The target is a RidA family protein from Streptomyces.

Target sequence: MERDAVNPVSWSVGMGFNQGEIVSGHSRTLYISGQTAMSKDGRPEHDGDMAAQLALSVDNVEAVLAEADMSLANLVRLNVYTTDVDLLFQHYGVLSGRLGAAGVAPTTTMLGVNRLAVPGQMVELEGTAVA

Starting antibody Fv, with VH and VL each numbered sequentially: VH: EVQLVESGGGLVQPGGSLRLSCAASGFTLSYYAMTWVRQAPGKGLEWVSVIAVKGQTYYADSVKGRFTISRHNSKNTLFLQMNSLRAEDTAVYYCARQHSISSLGVWGQGTTVTVSS VL: DIQMTQSPSSLSASVGDRVTITCRASQSKKKSANWYQQKPGKAPKLLIFATFRLATGAPSRFSGSGSGTDFTLTISSLQPEDFATYYCQQGDRNFRLTFGQGTKLEIK

Modelled complex:
């Protein structure tokens, strides 16, 4: 499997994402449902705490990846949905720190939304991984 | 209020040791990559070390093998253990919190280390 | 391995002037640049990240641009409080950060 970053501009590298990515010769594709700050028993956690919600959301993405014998390094695509883009950017280091530690820069879209499906949740992560 | 407060600086002889502390308040330190940056008198900024969210550590070549970055999550405190100090280690040492993949968005006010005979 | 060279090393300008500071990286690795302001006796402050994004709390008169090896910080209308030293900076995937040598901006 080969992954080739496609960056006609370079500013996105400082945000931890590639403008595009070509994936060649992979055998498996994992589609990851939106992950929020949910406990293992399905309770929403960390109401009002964007940093903790973001950290747990990444943990939940990792849990899905691990079940497929993958890691954050296998991410090629990430969608970020938030109820407060400015607040998310104040805590962006939580996400960028986790992706940076994994050495991965998935193609990324970040959007503000009116609300998420679970009351009190402020951020949701949706991903695609390859191996 | 997000704050970083460094302490532990002082005067030390060449070959000596110091341990710098960086107390974090208003945020959970273990959610972020944390960095030490130093500035020699009259000079520019120089990166020293980083500890990543999952605990991996990286060092500038000039300090590798002599300095150890660590954190104590229950104390919400970052540390820099500095051994075998040299005159060129004389600087103000800042701790900083990662803002993006490579940028530093929150800085402490610094602590001064002077290495001289 | 990457060196960042700022130009000019020092600069005098008047209130209201448009000021431009440039930064050149020694290698084109398709990276972005960050910019910091440091006032005498104070810690650095992030102004610009990801080449052009204004940091929270930074005045809108600051802007960034560039690509490849060449990056620019612009102050559209210089204010008295902008007297400071400015640093550009890049990082890599191994968390290594590199700062430019600094540009000292003095107000006439």
């Amino acid at each position: 499997m080969e992954r080739d970053a496609v960056n006609p501009v370079s500013w996105s590298v400082g945000m931890g994402f590639n403008q595009g990515e070509i994936v060649s010769g992979h055998s498996r594709t994992l589609y990851i449902s939106g992950q929020t700050a949910m406990s293992k028993d399905g309770r929403p956690e960390h109401d009002g705490d964007m940093a903790a919600q973001l950290a747990l959301s990444v943990d939940n993405v990792e849990a899905v990846l691990a079940e497929a014998d993958m890691s954050l390094a296998n991410l090629v695509r990430l969608n970020v949905y938030t109820t407060d883009v400015d607040l998310l950017f104040q805590h962006y280091g939580v996400l960028s720190g986790r992706l940076g530690a994994a050495g991965v820069a998935p193609t990324t879209t970040m959007l503000g939304v009116n609300r998420l499906a679970v009351p009190g949740q402020m951020v949701e992560l949706e991903g695609t991984a390859v191996a | 209020e997000v704050q970083l407060v460094e302490s532990g600086g002082g005067l030390v002889q060449p070959g000596g040791s110091l341990r710098l502390s960086c107390a974090a308040s208003g945020f959970t330190l273990s959610y972020y990559a944390m960095t030490w940056v130093r500035q020699a008198p009259g000079k520019g900024l120089e990166w020293v070390s980083v500890i990543a969210v999952k605990g991996q550590t990286y060092y500038a070549d000039s300090v590798k093998g002599r300095f150890t970055i660590s954190r104590h999550n229950s104390k919400n405190t970052l540390f820099l253990q500095m051994n075998s100090l040299r005159a060129e280690d004389t600087a103000v040492y800042y701790c900083a919190r990662q803002h993006s993949i490579s940028s530093l968005g929150v800085w402490g006010q610094g602590t001064t280390v002077t290495v001289s005979s | 391995d990457i060196q960042m060279t700022q130009s000019p090393s020092s600069l005098s300008a008047s209130v209201g002037d448009r000021v431009t500071i440039t930064c050149r990286a020694s290698q084109s690795k398709k990276k972005s640049a960050n910019w910091y302001q440091q006032k005498p006796g104070k810690a650095p402050k992030l102004l610009i990240f990801a080449t052009f994004r204004l940091a929270t709390g930074a005045p809108s008169r600051f802007s960034g641009s560039g690509s490849g090896t060449d990056f620019t910080l612009t102050i559209s209308s210089l204010q008295p409080e902008d007297f400071a030293t400015y640093y550009c900076q890049q990082g890599d995937r191994n968390f290594r950060l590199t700062f430019g040598q600094g540009t000292k901006l003095e107000i006439k």

All structures and binding effects here are computational predictions, not measurements.

## Step 1: VL 32

Q: VL S32 lies against target W11 and hydrogen-bonds to the target G14 backbone. What does VL S32->G do?

A: It ranks far worse than the start, with no reliable pose. Glycine lacks a side chain and loosens the loop, and either could matter.

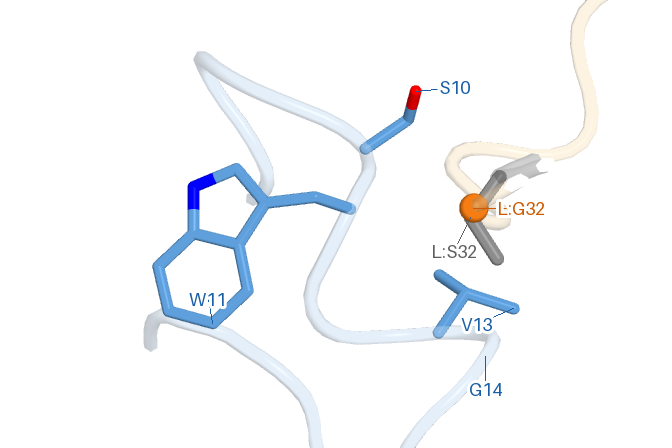
VL S32->G laid onto the earlier pose near target W11 and G14, with the old side chain gray, the new one orange and target residues blue. In every panel, a dashed line is a polar contact in that particular model; the discussion ignores those that don't recur across predictions.

## Step 2: VL 53

Q: VL R53 rests on target M15. How does VL R53->M fare?

A: It ranks better and becomes the working design. VL M53 only grazes target F89, while VH I101 gains a backbone hydrogen bond with target G14. An uncharged side chain may suit this nonpolar patch.

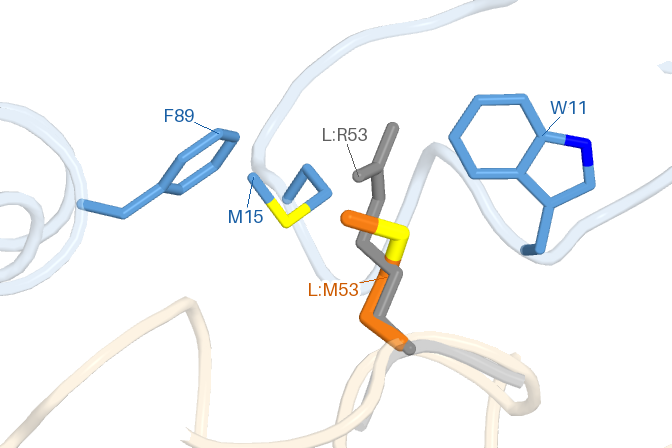
VL R53->M with target W11, M15 and F89.

## Step 3: VH 31, 97, 100 and VL 52

Q: VH Y31 covers target A51, A52, A55 and V94. VH R97 and S100 hydrogen-bond to the backbone of target Q90 and G14, respectively, and VL F52 meets target W11. What follows from VH Y31->E + VH R97->Y + VH S100->K + VL F52->Y?

A: The variant scores far below the working design and cannot be placed confidently. Burying glutamate against nonpolar residues could be costly, but no single substitution can be blamed.

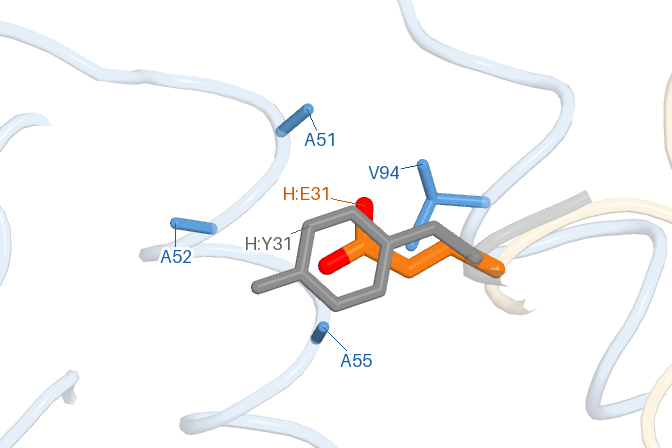
VH Y31->E laid onto the earlier pose by target A51, A52, A55 and V94.

## Step 4: VH 32 and VL 32, 50, 95

Q: VH Y32 hydrogen-bonds to target H91 and touches G93 and V94. VL S32 contacts target W11 and G14, VL A50 target G14 and M15, and VL F95 target G100 and A101. What about VH Y32->F + VL S32->L + VL A50->E + VL F95->Y?

A: This ranks far worse, with an uncertain pose. Two hydrogen-bonding hydroxyls disappear and two small residues grow, so lost bonds and crowding are both plausible causes.

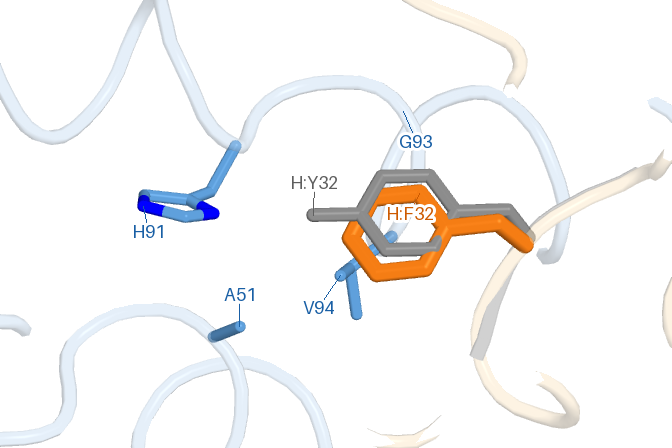
VH Y32->F with target A51, H91, G93 and V94.

## Step 5: VH 31

Q: VH Y31 sits on target A51, A52, A55 and V94. What happens with VH Y31->R alone?

A: The design scores far below the working one, and no dependable pose emerges. These small nonpolar residues probably suit a flat ring better than a flexible, charged chain.

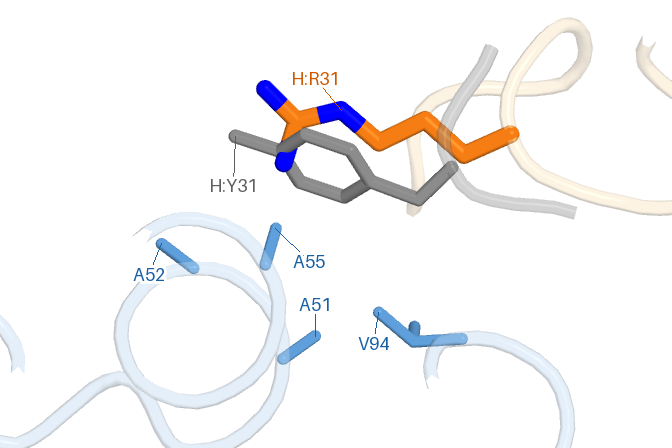
VH Y31->R with target A51, A52, A55 and V94.

## Step 6: VH 31, 32, 52, 101

Q: VH Y31 and Y32 flank target V94, and VH A52 brushes target A101. VH I101 touches target G14, G16 and S96, with a backbone bond to G14. How does VH Y31->S + Y32->N + A52->L + I101->V compare?

A: It ranks far worse, without a trustworthy pose. Removing both rings likely strips away much packing, though the four effects cannot be separated here.

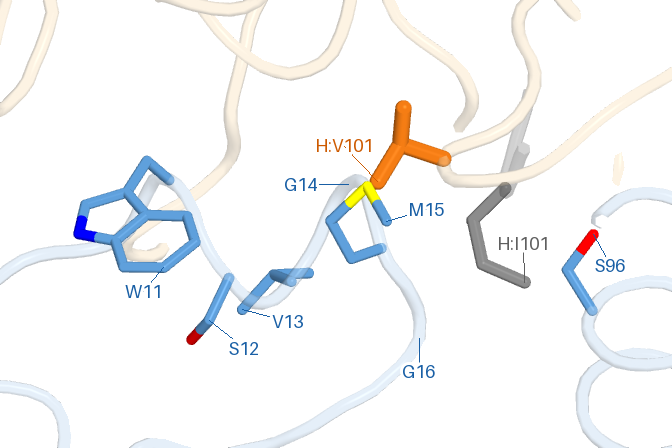
VH I101->V laid onto the earlier pose near target G14, G16 and S96.

## Step 7: VH 31 and VL 51, 52, 56

Q: VH Y31 covers the target's alanine patch and VL F52 lies on target W11. VL T51 and T56 just reach target W11 and Q90, respectively. What comes of VH Y31->F + VL T51->I + VL F52->A + VL T56->L?

A: The result is far below the working design, and its placement is unreliable. Losing the ring against target W11 is one possible cause. The step does not show whether phenylalanine alone would serve at VH 31.

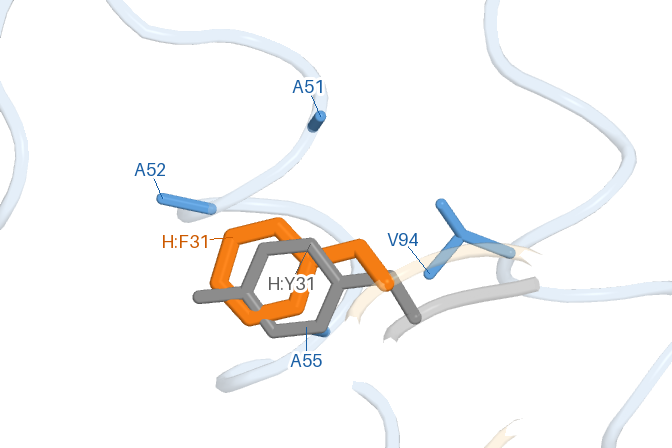
VH Y31->F with target A51, A52, A55 and V94.

## Step 8: VH 101

Q: VH I101 contacts target G14, G16 and S96. What does VH I101->V do by itself?

A: It ranks about the same, so isoleucine stays. Valine keeps the packing and backbone bond with target G14 but loses the other two contacts, which appear dispensable. This substitution alone therefore does not account for step 6.

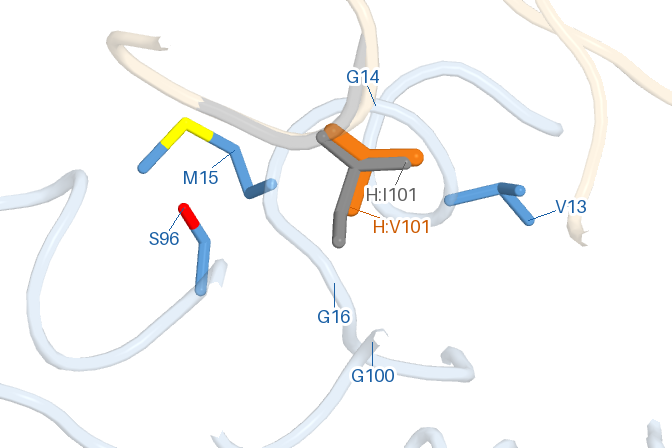
VH I101->V with target G14, G16 and S96.

## Step 9: VL 32

Q: VL S32 still contacts target W11 and the G14 backbone. How does VL S32->N fare?

A: It ranks far worse and yields no credible pose. Asparagine can hydrogen-bond but is larger. Taken with step 1, this suggests that the site needs a side chain close to serine's size.

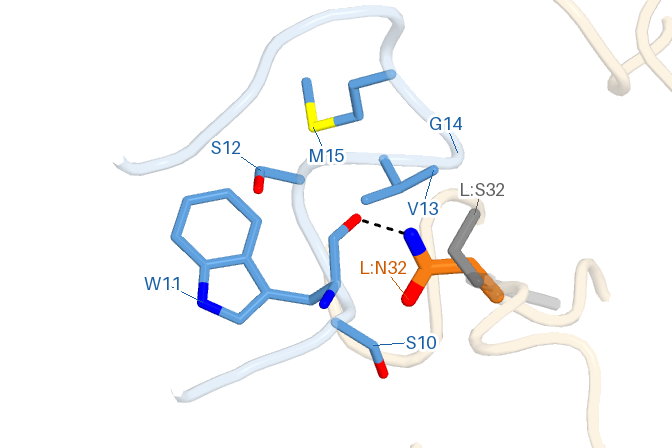
VL S32->N with target S10, W11, G14 and M15.

## Step 10: VH 100

Q: VH S100 hydrogen-bonds to the target G14 backbone. What is the effect of VH S100->T?

A: It scores above the working design and replaces it. Threonine keeps the bond and adds packing against target M15 and Y92, probably through its extra methyl group. Next door, VH I101 gains target G100 but loses S96 and its backbone bond with G14.

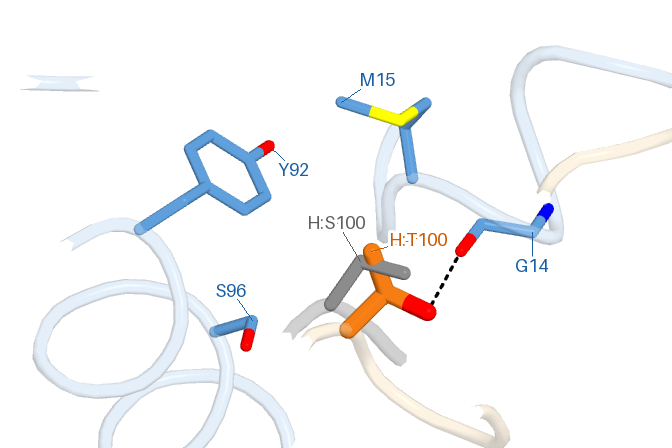
VH S100->T with target G14, M15 and Y92.

## Step 11: VH 100

Q: VH T100 bonds to target G14 and touches M15 and Y92. What happens with VH T100->V?

A: It ranks far worse. Valine has nearly the same shape and still meets target M15 and Y92, but the hydrogen bond is gone. The hydroxyl likely matters because it satisfies a target backbone group that would otherwise be buried without a partner.

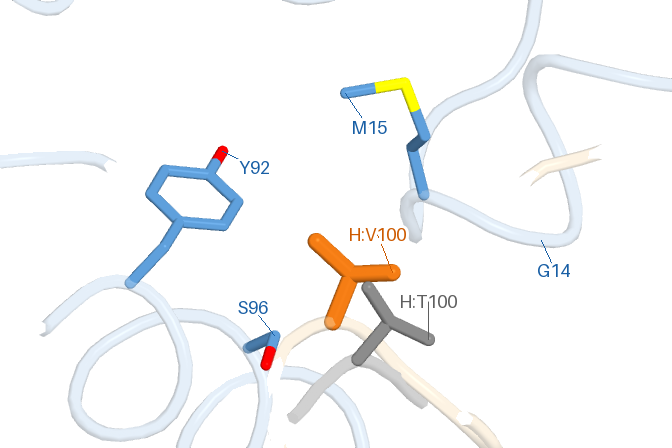
VH T100->V with target G14, M15 and Y92.

## Step 12: VH 56

Q: VH Q56 hydrogen-bonds to the target A101 backbone. How does VH Q56->K compare?

A: It ranks better and is carried forward. The lysine makes no consistent contact with the target, so the contacts do not explain the gain.

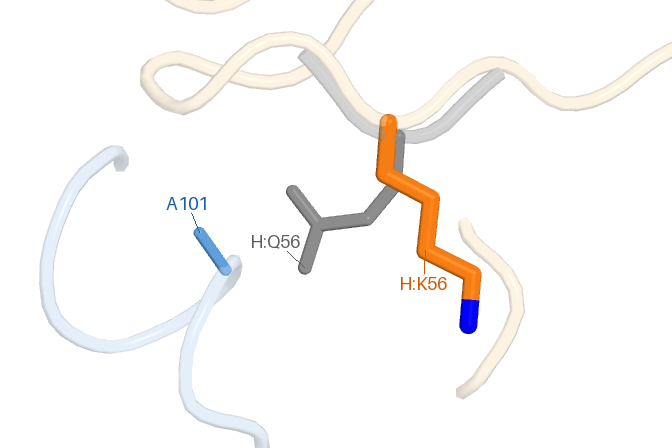
VH Q56->K with target A101.

## Step 13: VH 53

Q: VH V53 nestles against target G97 and R98. What does VH V53->L do?

A: It scores below the working design. Leucine touches the same two residues, while VH K54 moves off target R98 and VH K56 and VL F95 gain contacts with target A101. The longer side chain may shift the loop into a poorer fit.

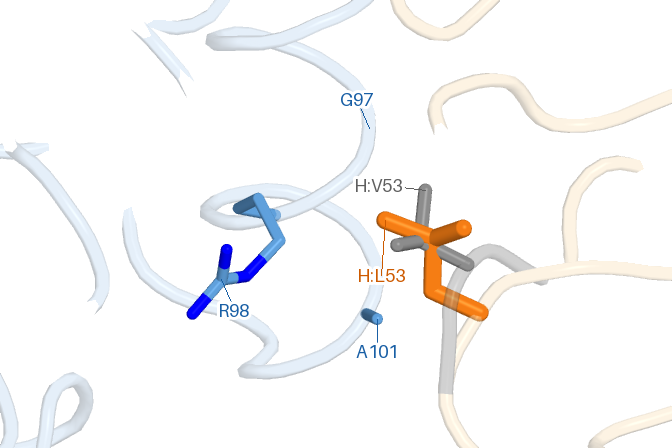
VH V53->L with target G97, R98 and A101.

## Step 14: VH 102

Q: VH S102 has no stable target contact. What follows from VH S102->A?

A: The ranking is essentially unchanged, and serine stays. Alanine also makes no lasting contact. Neighboring contacts shuffle, but the hydroxyl seems to contribute little.

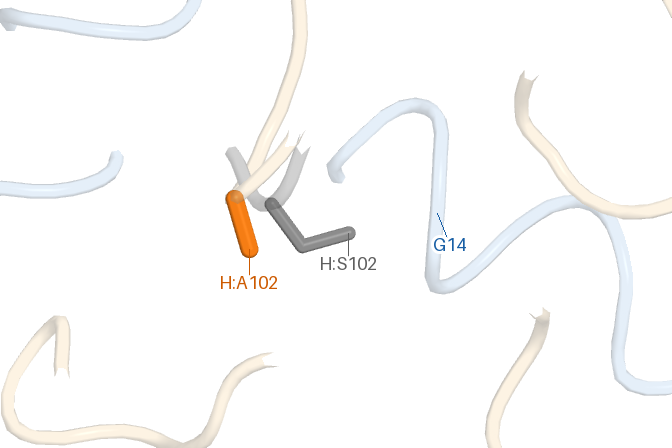
VH S102->A with target G14.

## Step 15: VH 54, 99 and VL 31, 93

Q: VH K54 lies against target R98, which is also positive. VH H99 and VL K31 use their backbones to bond to target G93 and S10, respectively, and VL R93 has no regular contact. What about VH K54->N + VH H99->F + VL K31->M + VL R93->K?

A: The combination ranks better and becomes the working design. VH N54 touches target A101 and hydrogen-bonds to its backbone. VH F99 keeps the G93 bond, adds a backbone bond to target S96 and packs against F89 and Y92. VL M31 keeps the S10 bond and reaches target V13, while VL K93 remains out of contact.

Less charge repulsion and more nonpolar packing could both help, but no substitution is tested alone. VL S32 loses its bond to target G14, so that bond may not be why serine is favored there.

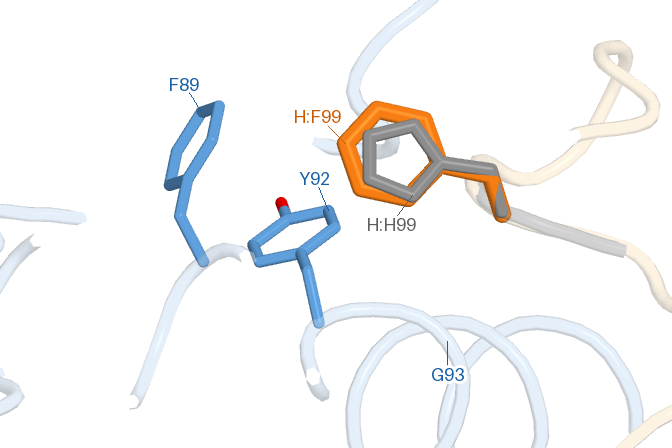
VH H99->F with target F89, Y92 and G93.

## Step 16: VH 102

Q: VH S102 now skims target G14. How does VH S102->T fare?

A: It scores about level and is not kept. Threonine touches G14 just as lightly, VH I101 gains target S96, and VL M31 loses its bond to target S10. As with alanine, this peripheral position seems tolerant.

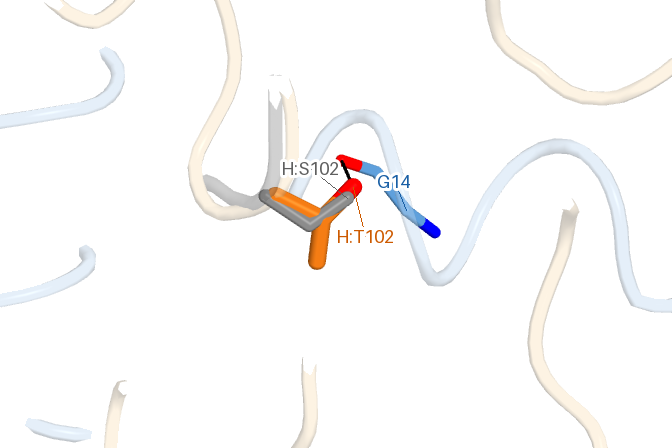
VH S102->T with target G14.

## What the target wants

The best design comes from step 15. It ranks far better than the start, has a confidently predicted interface, and carries VH K54->N + Q56->K + H99->F + S100->T and VL K31->M + R53->M + R93->K.

Final sequence: VH: EVQLVESGGGLVQPGGSLRLSCAASGFTLSYYAMTWVRQAPGKGLEWVSVIAVNGKTYYADSVKGRFTISRHNSKNTLFLQMNSLRAEDTAVYYCARQFTISSLGVWGQGTTVTVSS VL: DIQMTQSPSSLSASVGDRVTITCRASQSKKMSANWYQQKPGKAPKLLIFATFMLATGAPSRFSGSGSGTDFTLTISSLQPEDFATYYCQQGDKNFRLTFGQGTKLEIK

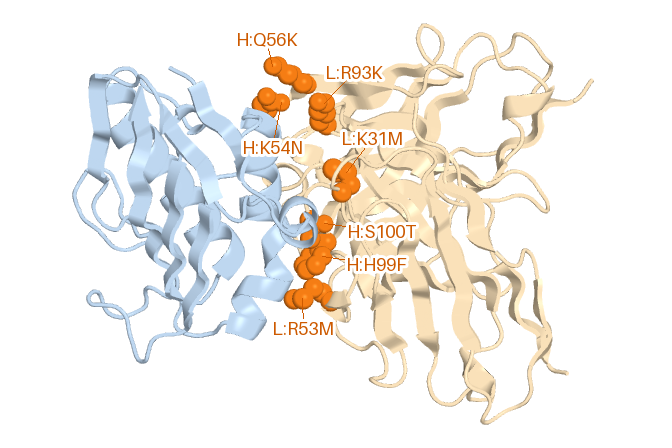
The final complex, with the target pale blue, the binder pale orange and side chains that differ from the start as orange spheres.

The predictions favor aromatic rings over the target's helices: VH Y31 on target A51, A52, A55 and V94, VH Y32 bonded to target H91, and VH F99 against target F89 and Y92. VL F52 covers target W11, VL F49 and A50 meet target M15, and VL F95 rests on target G100. Of these positions, only VH 31 is tested alone.

Near target G14, they favor small hydroxyl-bearing residues: serine at VL 32 and threonine at VH 100, which combines a hydrogen bond with packing. Valine is preferred to leucine at VH 53, and methionine to arginine at VL 53. Neutral residues at VH 54 and VL 31 are supported only as part of a group. VH 101 accepts isoleucine or valine, and VH 102 tolerates the small residues tried.

The predictions argue against arginine at VH 31, glycine or asparagine at VL 32, and, even with the shape preserved, removing the hydroxyl at VH 100.